Nanobody mutations against an RrF2 family transcriptional regulator from unclassified Shimia

The target is an RrF2 family transcriptional regulator from unclassified Shimia, possibly one domain of it: MRITKRTNIAMCVLMYCAANPNRLVTKHEIAAECNASENHLAQVIHKLALLGFLETQRGRSGGVRLAHKQEDICIGEIFRAIEGPFPVEECCAGTEIGCDHAATERLQDILREAAEAFYTRLDQVTLAALMDATDISAISPS

The starting template is a nanobody (VHH), with residues numbered sequentially along the chain: DVQLQASGGGSVQAGGSLRLSCVASQNISDFYGMGWYRQVPGSQRERVALILGENLIYAGSVEGRFTISRDNAKNSIYLQMNNLKPEDSAVYYCRAINEELYWGQGTQVTVSS

A model of the two together, with the target as the first chain:
């Protein structure tokens, strides 16, 4: 599974907002911090707002903030919403000639299970846990 | 146009149970996630329980007491709430997400001591 640039930008936006919980942040400062063009950033912010992860406020004093407490935002929810369903049915799509139908279905089931395991691991991590330095020490070898 | 119809709220004494239902106007397999949030006046909505794919996610304060489930044939999700406490009193909202975010109308849950 490959993480898209869109998802990387989305995570950067969310982490930046989480680091600044007591104010609205501007697209300009996020663009500088995330090393992303303002156009790509605006598209990602718009998507995150439509999905209910961000609140936006228009005008000169406007900006962006998290729509929920960072403890209530699961990383797996973000990845599922941005990446969408894993395109399991596209496996063997260009190789239909010679593919065993039963074997293709078994492969698709296995890939679906693998994708769900990936998301299940991400579901166990909140945005707050990413921002907490003590979680890094929990994964370090002793 | 997606419609979410939440029901099952009411008043109970502490230690009691309620079952919330949320019926969608379309096939719930079309959503990336569905679940329940709750809100007390003056606060943000907080997550109670989510179904994400095959994974069930609970807030720590309700884990072991609440159970989220779904019935694809009825286009519904449910929240079984057991051992209710006064701090569970809130307006409960059904939420669904795909390309867009959808909220149901709230249903009031009131737990008296």
């Amino acid at each position: 599974m490959r993480i898209t640039k869109r998802t990387n930008i989305a995570m950067c936006v969310l982490m930046y907002c989480a680091a600044n919980p007591n104010r609205l942040v501007t697209k300009h400062e996020i663009a500088a911090e995330c090393n992303a063009s303002e156009n790509h950033l605006a598209q990602v912010i718009h998507k995150l707002a439509l999905l209910g992860f961000l609140e936006t406020q228009r005008g000169r004093s406007g900006g962006v903030r998290l729509a929920h407490k960072q403890e209530d935002i699961c990383i797996g929810e973000i990845f599922r919403a941005i990446e969408g369903p894993f395109p399991v049915e596209e496996c063997c799509a260009g190789t239909e000639i010679g593919c065993d139908h039963a074997a293709t279905e078994r492969l698709q089931d296995i890939l679906r299970e693998a994708a769900e395991a990936f998301y299940t691991r991400l579901d166990q991590v909140t945005l707050a846990a990413l921002m907490d330095a003590t979680d890094i020490s929990a994964i370090s070898p002793s | 146009d997606v419609q979410l119809q939440a029901s099952g709220g009411g008043s109970v004494q502490a230690g009691g149970s309620l079952r919330l239902s949320c019926v969608a106007s379309q096939n719930i397999s079309d959503f990336y996630g569905m679940g329940w949030y709750r809100q007390v006046p003056g606060s943000q909505r907080e997550r109670v329980a989510l179904i994400l794919g095959e994974n069930l996610i609970y807030a720590g304060s309700v884990e072991g007491r609440f159970t989220i489930s779904r019935d694809n044939a009825k286009n519904s999700i449910y929240l079984q709430m057991n051992n209710l406490k006064p701090e569970d009193s809130a307006v409960y909202y059904c939420r669904a997400i795909n390309e867009e975010l959808y909220w149901g109308q709230g249903t009031q849950v009131t737990v008296s001591s």

All structures and outcomes here are computed, not measured, so read every statement about binding as a prediction from models.

1. Y32E/N55G/L101F changes three loops at once. In the template, Y32 (CDR1) packs against the target's A81, G84 and P85. N55 (CDR2) hydrogen-bonds to the target's D123 and packs on it, while L101 (CDR3) rests on the target's L51. The triple variant has been scored against the template, and its predicted binding is judged far worse. The model no longer settles on a trustworthy placement, so there are no new contacts to read. One likely factor is that Y32E puts a charge where an aromatic ring met mostly nonpolar surface, but the three mutations can't be separated. The template stays as it was.

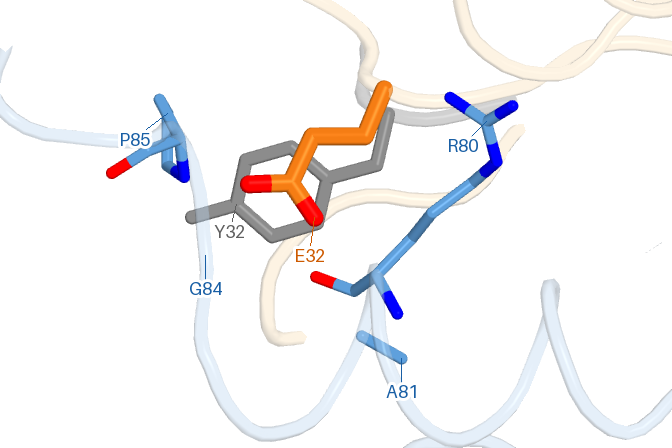
Close-up of Y32E laid onto the template's pose, with the old side chain in gray, the new one in orange and the target's R80, A81, G84 and P85 in blue. Throughout, dashed lines are the polar contacts of just the one model drawn; the description keeps to bonds found in a majority of the models.

2. I57F sits in CDR2, where I57 packs on the target's C74 and D123. The mutation swaps a branched aliphatic side chain for a larger aromatic one. I57F is predicted to be a large loss for binding. No dependable pose comes out of the model, so F57's contacts are unknown. A plausible reading is that the site has little room for the extra bulk. I57 is kept.

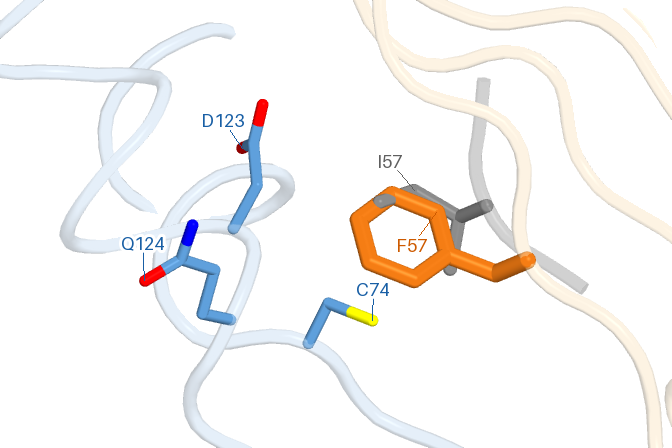
Close-up of I57F with the target's C74, D123 and Q124.

3. E100Q is in CDR3. E100 has no steady contact with the target in this template, and the mutation removes its negative charge while keeping the side chain about the same size. With E100Q in place, the target is predicted to be engaged about as well as by the template. Q100 only grazes the target's L51. Since E100 wasn't doing much at the interface, losing its charge probably costs little. The mutation isn't carried forward.

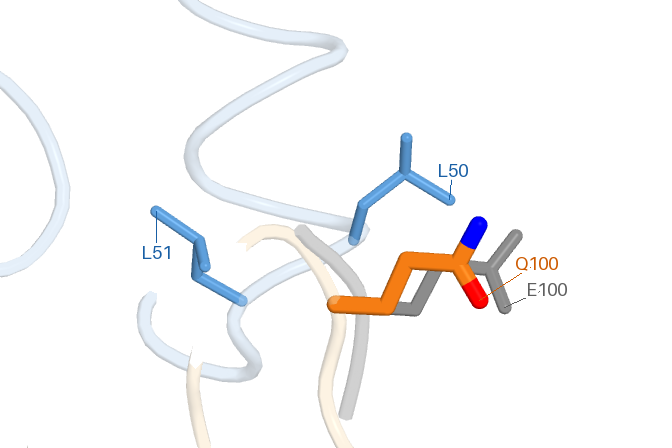
Close-up of E100Q with the target's L50 and L51.

4. Y32P returns to CDR1, where Y32 still packs on the target's A81, G84 and P85. Proline is smaller and has no aromatic ring. The Y32P variant has been scored against the template, and its binding is predicted to be far worse. The modelled complex loses its defined arrangement, so nothing reliable can be said about P32's neighbors. The likely cost is the broad aromatic surface that tyrosine offers this patch. Y32 stays.

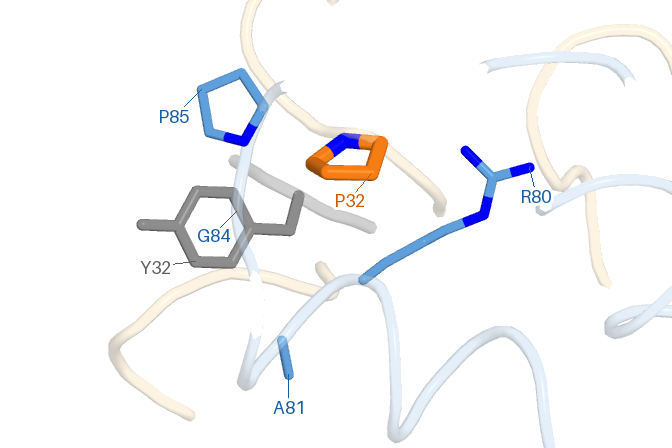
Close-up of Y32P with the target's R80, A81, G84 and P85.

5. L50M changes the binder's own L50, in CDR2, not to be confused with the target's L50. This leucine makes only slight contact with the target's E77. L50M is a predicted loss for binding, plain but not among the largest. The model gives no pose firm enough to show what M50 touches. Leucine and methionine are both nonpolar and similar in size, and the contacts don't explain the drop. The template is unchanged.

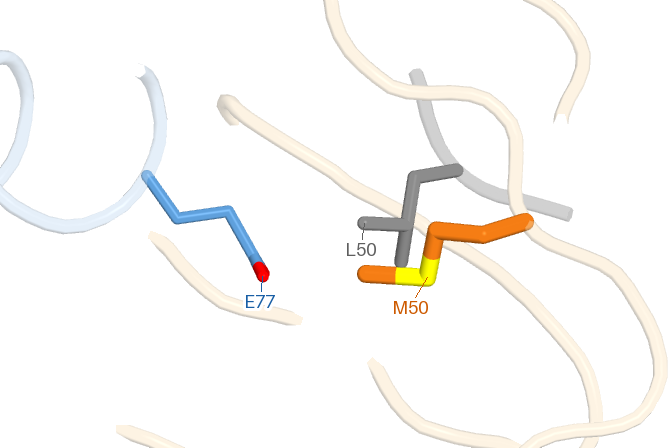
Close-up of L50M with the target's E77.

6. N55L tests CDR2 position 55 on its own. N55 hydrogen-bonds to the target's D123 and packs on it, and leucine replaces that polar side chain with a greasy one. With N55L in place, the target is predicted to be engaged far worse than by the template. The model can't place the variant with confidence. Leucine's side chain can't form a hydrogen bond, which is a likely problem beside an acidic residue. N55 remains.

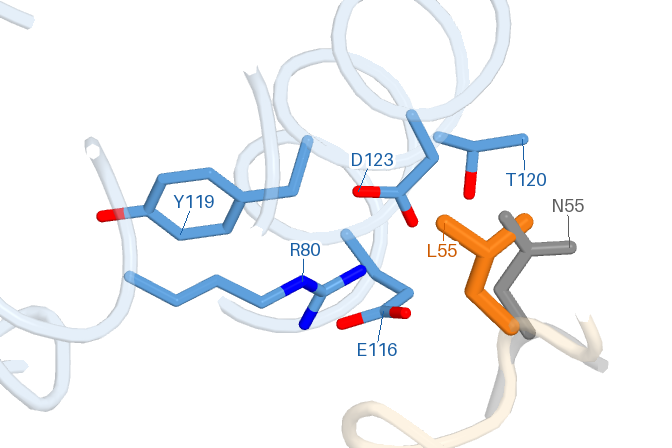
Close-up of N55L laid onto the template's pose, with the target's R80, E116, Y119, T120 and D123.

7. L101I is a subtle CDR3 change, since leucine and isoleucine have the same size and differ only in branching. L101 packs on the target's L51. The L101I variant has been scored against the template, and its binding is predicted to be worse. I101 still packs on the target's L51, so the listed contacts give no reason for the loss. L101 is retained.

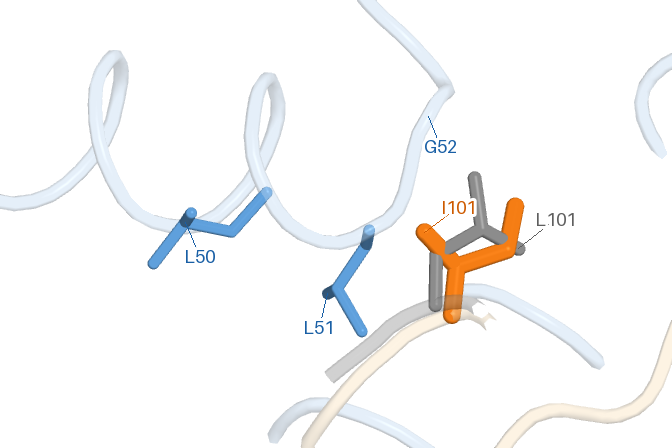
Close-up of L101I with the target's L50, L51 and G52.

8. N98L is also in CDR3. N98 has only a glancing contact with the target's L51, and the mutation trades a polar side chain for a nonpolar one. N98L is predicted to be a large gain for binding. L98 itself touches the target no more than N98 did; the differences are in its neighbors. I97 gives up the target's L51 and picks up E77, E100 now packs on the target's L50, and L101 adds G52. The benefit may therefore be indirect, with a nonpolar residue at 98 favoring a better arrangement of the loop. N98L joins the template.

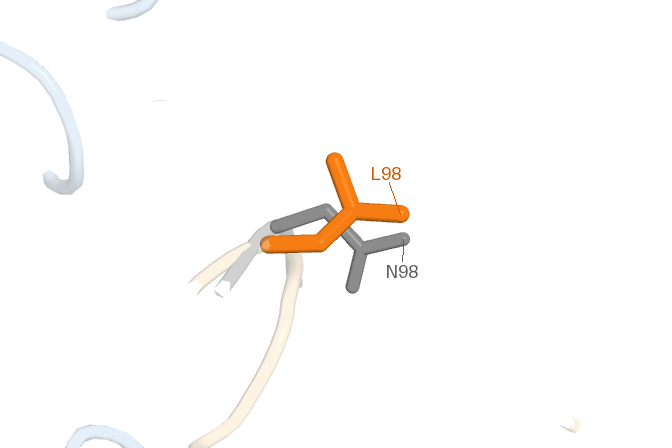
Close-up of N98L, where no target residue is close enough to be drawn.

9. L52S/E54D/I97G is built on the N98L template. There, L52 (CDR2) packs on the target's E77, R80 and D123, and its backbone hydrogen-bonds to R80. The backbone of E54 (CDR2) hydrogen-bonds to the target's E116, and I97 (CDR3) packs on the target's F53 and E77. With the three mutations in place, the target is predicted to be engaged far worse than by the template. No credible pose remains. L52S and I97G both strip away nonpolar surface, which probably hurts, but the set doesn't show how much each mutation contributes. None is kept.

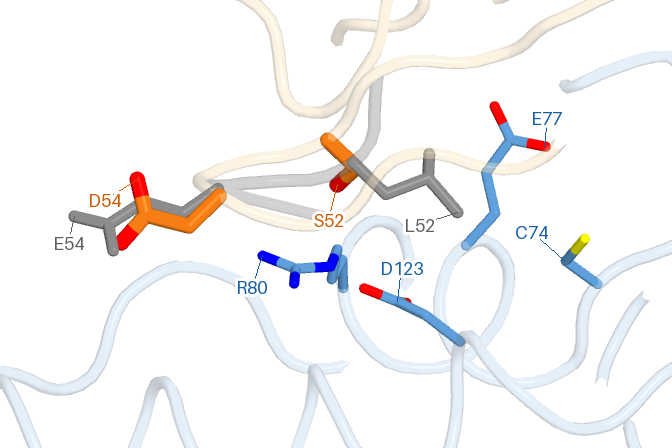
Close-up of L52S and E54D laid onto the template's pose, with the target's C74, E77, R80 and D123.

10. G33A/L98T/L101I spans CDR1 and CDR3. G33 lightly touches the target's E77, and L98 lightly touches the target's L51. L101 packs on the target's L51 and G52 and shares a backbone-to-backbone hydrogen bond with the target's L50. The triple variant has been scored against the template, and its binding is predicted to be far worse. The model again fails to hold a clear binding arrangement. L98T puts a polar side chain back at 98, which may contribute, and L101I alone was already unfavorable in the starting design. The blame still can't be divided, and the template stands.

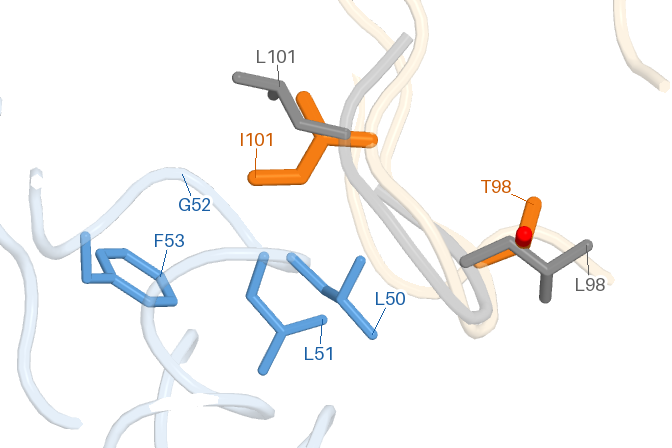
Close-up of L101I and L98T laid onto the template's pose, with the target's L50, L51, G52 and F53.

11. I97L keeps CDR3 position 97 nonpolar and the same size, changing only the branching. I97 packs on the target's F53 and E77. I97L is a predicted loss for binding. L97 packs on the target's L51, E77 and A81, and the backbone of the binder's R45 gains a hydrogen bond to the target's H68. So the variant gains contacts yet loses ground. The lost packing on the aromatic F53 may be part of the reason. I97 stays.

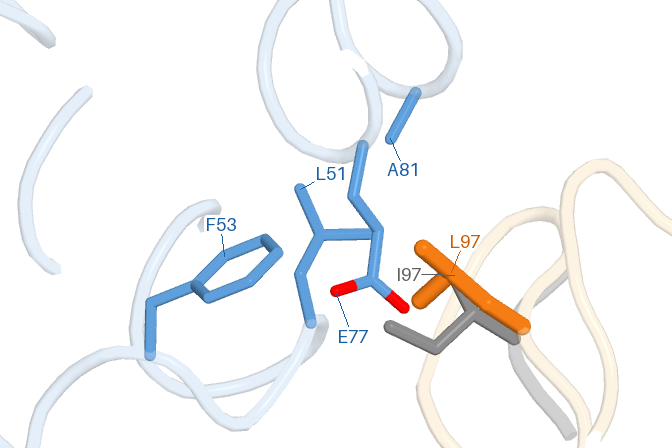
Close-up of I97L with the target's L51, F53, E77 and A81.

12. G33S gives CDR1 position 33 a small polar side chain in place of glycine, which only brushes the target's E77. With G33S in place, the target is predicted to be engaged better than by the template. S33 now hydrogen-bonds to the target's E77 and packs on it. The likely reason is simple: a small hydroxyl group suits an acidic neighbor. G33S is carried forward alongside N98L.

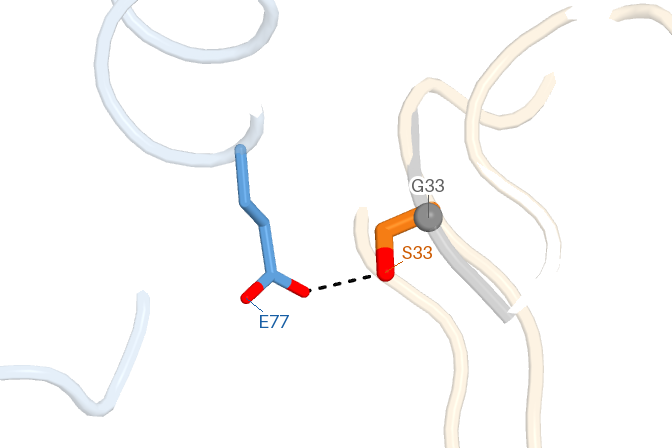
Close-up of G33S with the target's E77.

13. N55T/E100Q/L101V combines one CDR2 mutation with two in CDR3. In the current template, N55 packs on the target's T120 and hydrogen-bonds to D123, and E100 packs on the target's L50. L101 packs on the target's L51 and G52 and keeps its backbone pairing with L50. The triple variant has been scored against the template, and its binding is predicted to be better. T55 keeps the hydrogen bond to the target's D123 and packs there instead of on T120, while Q100 and V101 keep the contacts of the residues they replace. Elsewhere, Q44 and W103 now pack on the target's H68 and I57 packs on C74, but R47 loses a hydrogen bond to the backbone of E71. E100Q may help by removing a charge from beside a nonpolar leucine, though the gain belongs to the set. All three mutations enter the template.

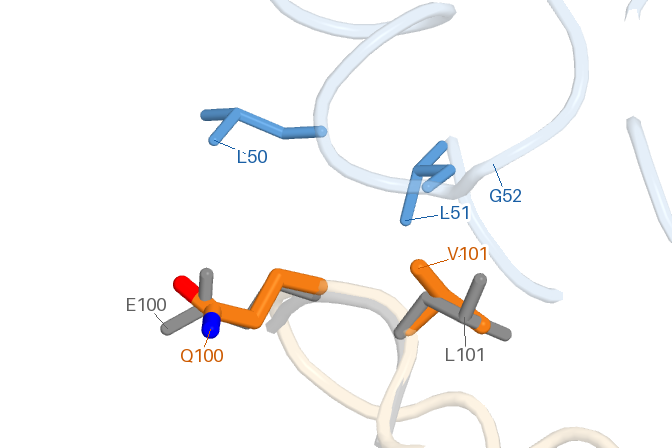
Close-up of L101V and E100Q with the target's L50, L51 and G52.

14. V101W puts a large aromatic side chain at CDR3 position 101. V101 packs on the target's L51 and G52 and shares a backbone-to-backbone hydrogen bond with L50. V101W is predicted to be a large loss for binding. W101 keeps all of those contacts and even adds packing on the target's L50. More contact clearly doesn't mean a better score here, and tryptophan is probably too bulky for the spot. V101 is kept.

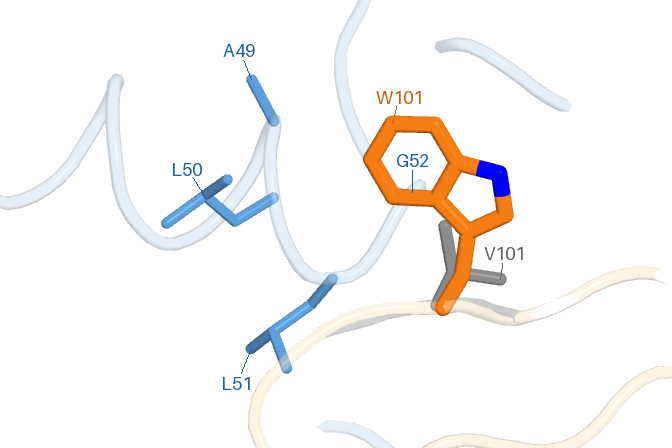
Close-up of V101W with the target's A49, L50, L51 and G52.

15. T55S trims one methyl group from CDR2 position 55. T55 hydrogen-bonds to the target's D123 and packs on it. With T55S in place, the target is predicted to be engaged about as well as by the template. S55 repeats both contacts, and the binder's E54 now also packs on the target's E116. Both side chains are small and carry a hydroxyl, which likely explains the tie. The template keeps T55.

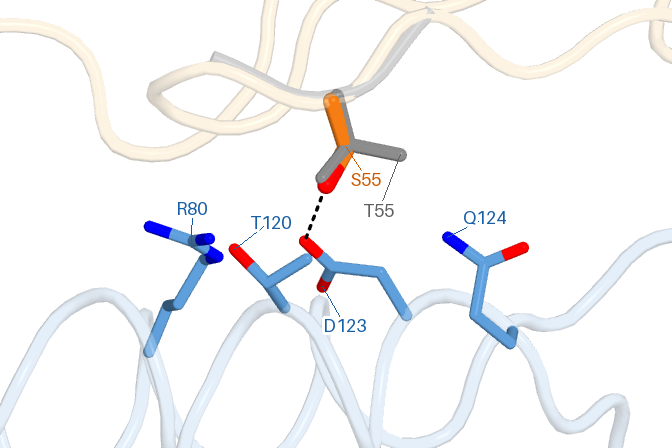
Close-up of T55S with the target's R80, T120, D123 and Q124.

16. S33N enlarges the polar side chain at CDR1 position 33, where S33 hydrogen-bonds to the target's E77 and packs on it. The S33N variant has been scored against the template, and its binding is predicted to be far worse. N33 keeps the hydrogen bond but loses the packing. Around it, Y32 lets go of the target's G84 and P85, the backbone of L52 loses its hydrogen bond to R80, and E54 sits close to the like-charged E116. Asparagine's extra size is a likely cause of the disturbance. S33 remains.

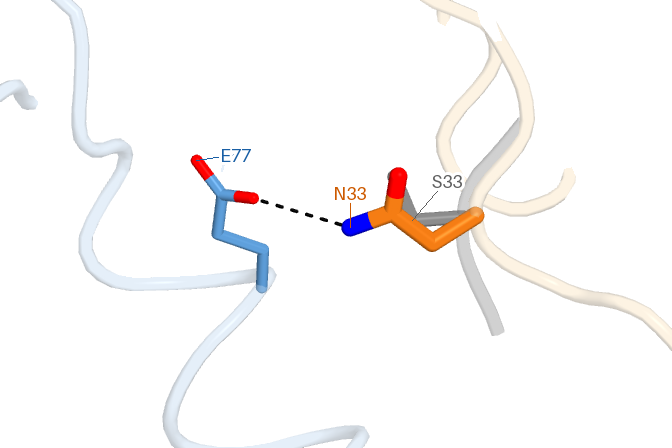
Close-up of S33N with the target's E77.

17. L52V shortens a nonpolar side chain in CDR2. L52 packs on the target's C74, E77, R80 and D123, and its backbone hydrogen-bonds to R80. L52V is predicted to be binding-neutral. V52 still packs on the target's E77, R80 and D123, but loses C74 and the backbone hydrogen bond. R47 gains a hydrogen bond to the backbone of the target's E71, while Y32 loses P85, Q44 loses H68, and E54 loses its backbone hydrogen bond to E116. Keeping a nonpolar side chain here may be what preserves the balance. L52 stays in the template.

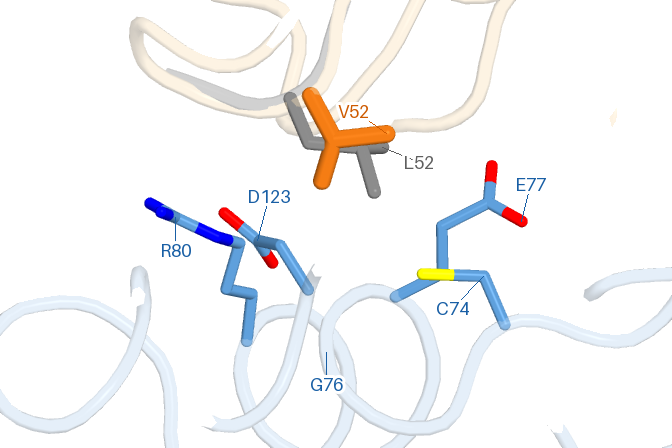
Close-up of L52V with the target's C74, G76, E77, R80 and D123.

18. Y32W/T55N/V101Y touches all three CDRs. Y32 packs on the target's R80, A81, G84 and P85, T55 hydrogen-bonds to D123 and packs on it, and V101 packs on L51 and G52 while pairing through its backbone with L50. With the three mutations in place, the target is predicted to be engaged worse than by the template. W32 packs on the target's E77, R80 and A81 but misses G84 and P85. N55 keeps the hydrogen bond to D123 and packs on T120, and Y101 adds packing on L50. S33, Q44 and I57 each lose packing, on E77, H68 and C74 in turn. Two larger aromatic side chains may be crowding the interface, but no single mutation can be held responsible. None is adopted.

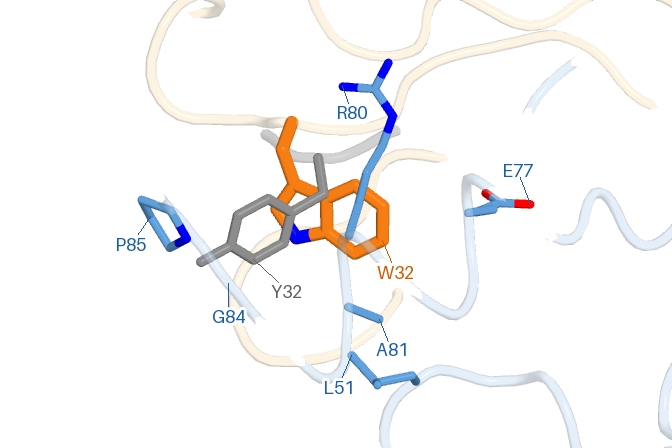
Close-up of Y32W with the target's L51, E77, R80, A81, G84 and P85.

The best design overall is therefore the template reached in paragraph 13. It carries G33S, N55T, N98L, E100Q and L101V, and its predicted binding is far better than that of the starting design: DVQLQASGGGSVQAGGSLRLSCVASQNISDFYSMGWYRQVPGSQRERVALILGETLIYAGSVEGRFTISRDNAKNSIYLQMNNLKPEDSAVYYCRAILEQVYWGQGTQVTVSS

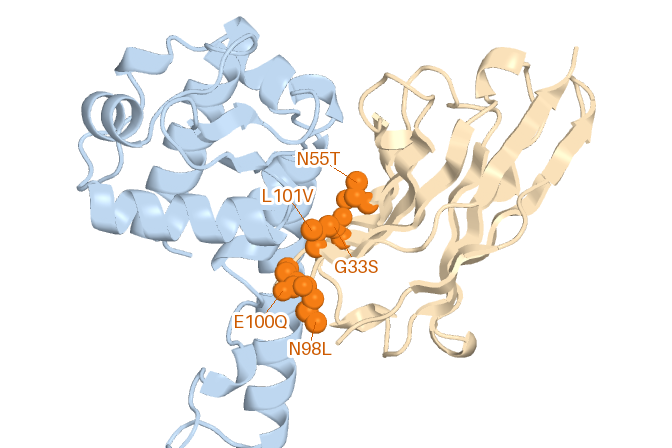
The whole final complex, with the target in pale blue, the binder in pale orange and the side chains that differ from the start as orange spheres.

What does this target want from a binder? The predictions favor a mix of nonpolar packing and small polar groups facing acidic residues. At position 32, tyrosine is the best choice seen, covering the target's R80, A81, G84 and P85. Proline fails there alone, and glutamate and tryptophan appear only in losing combinations. Position 33 favors serine, small enough to pack on the target's E77 and polar enough to hydrogen-bond with it. Asparagine keeps the bond but scores far worse.

Position 55 wants a small side chain that can hydrogen-bond to the target's D123. Threonine and serine score alike, asparagine works in the earlier templates, and leucine is strongly disfavored. Position 52 should stay nonpolar: leucine and valine tie, while serine was seen only in a losing set. Keep isoleucine at 57, since phenylalanine is costly.

In CDR3, isoleucine at 97 is favored over leucine, and leucine at 98 is a large predicted gain over asparagine despite making little contact itself. Position 100 tolerates either glutamate or glutamine in the starting design. At 101, valine is part of a winning set, isoleucine is worse than leucine in the starting design, and tryptophan is far worse than valine, so avoid large aromatics.

Several other contacts were never tested by mutation. They include the salt bridge from R95 to the target's E77, and the contacts of Y37, Q44 and W103 with the target's H68. Leaving them alone is the cautious choice. More generally, don't judge a mutation by contacts alone: V101W and I97L both gain some and still lose predicted binding.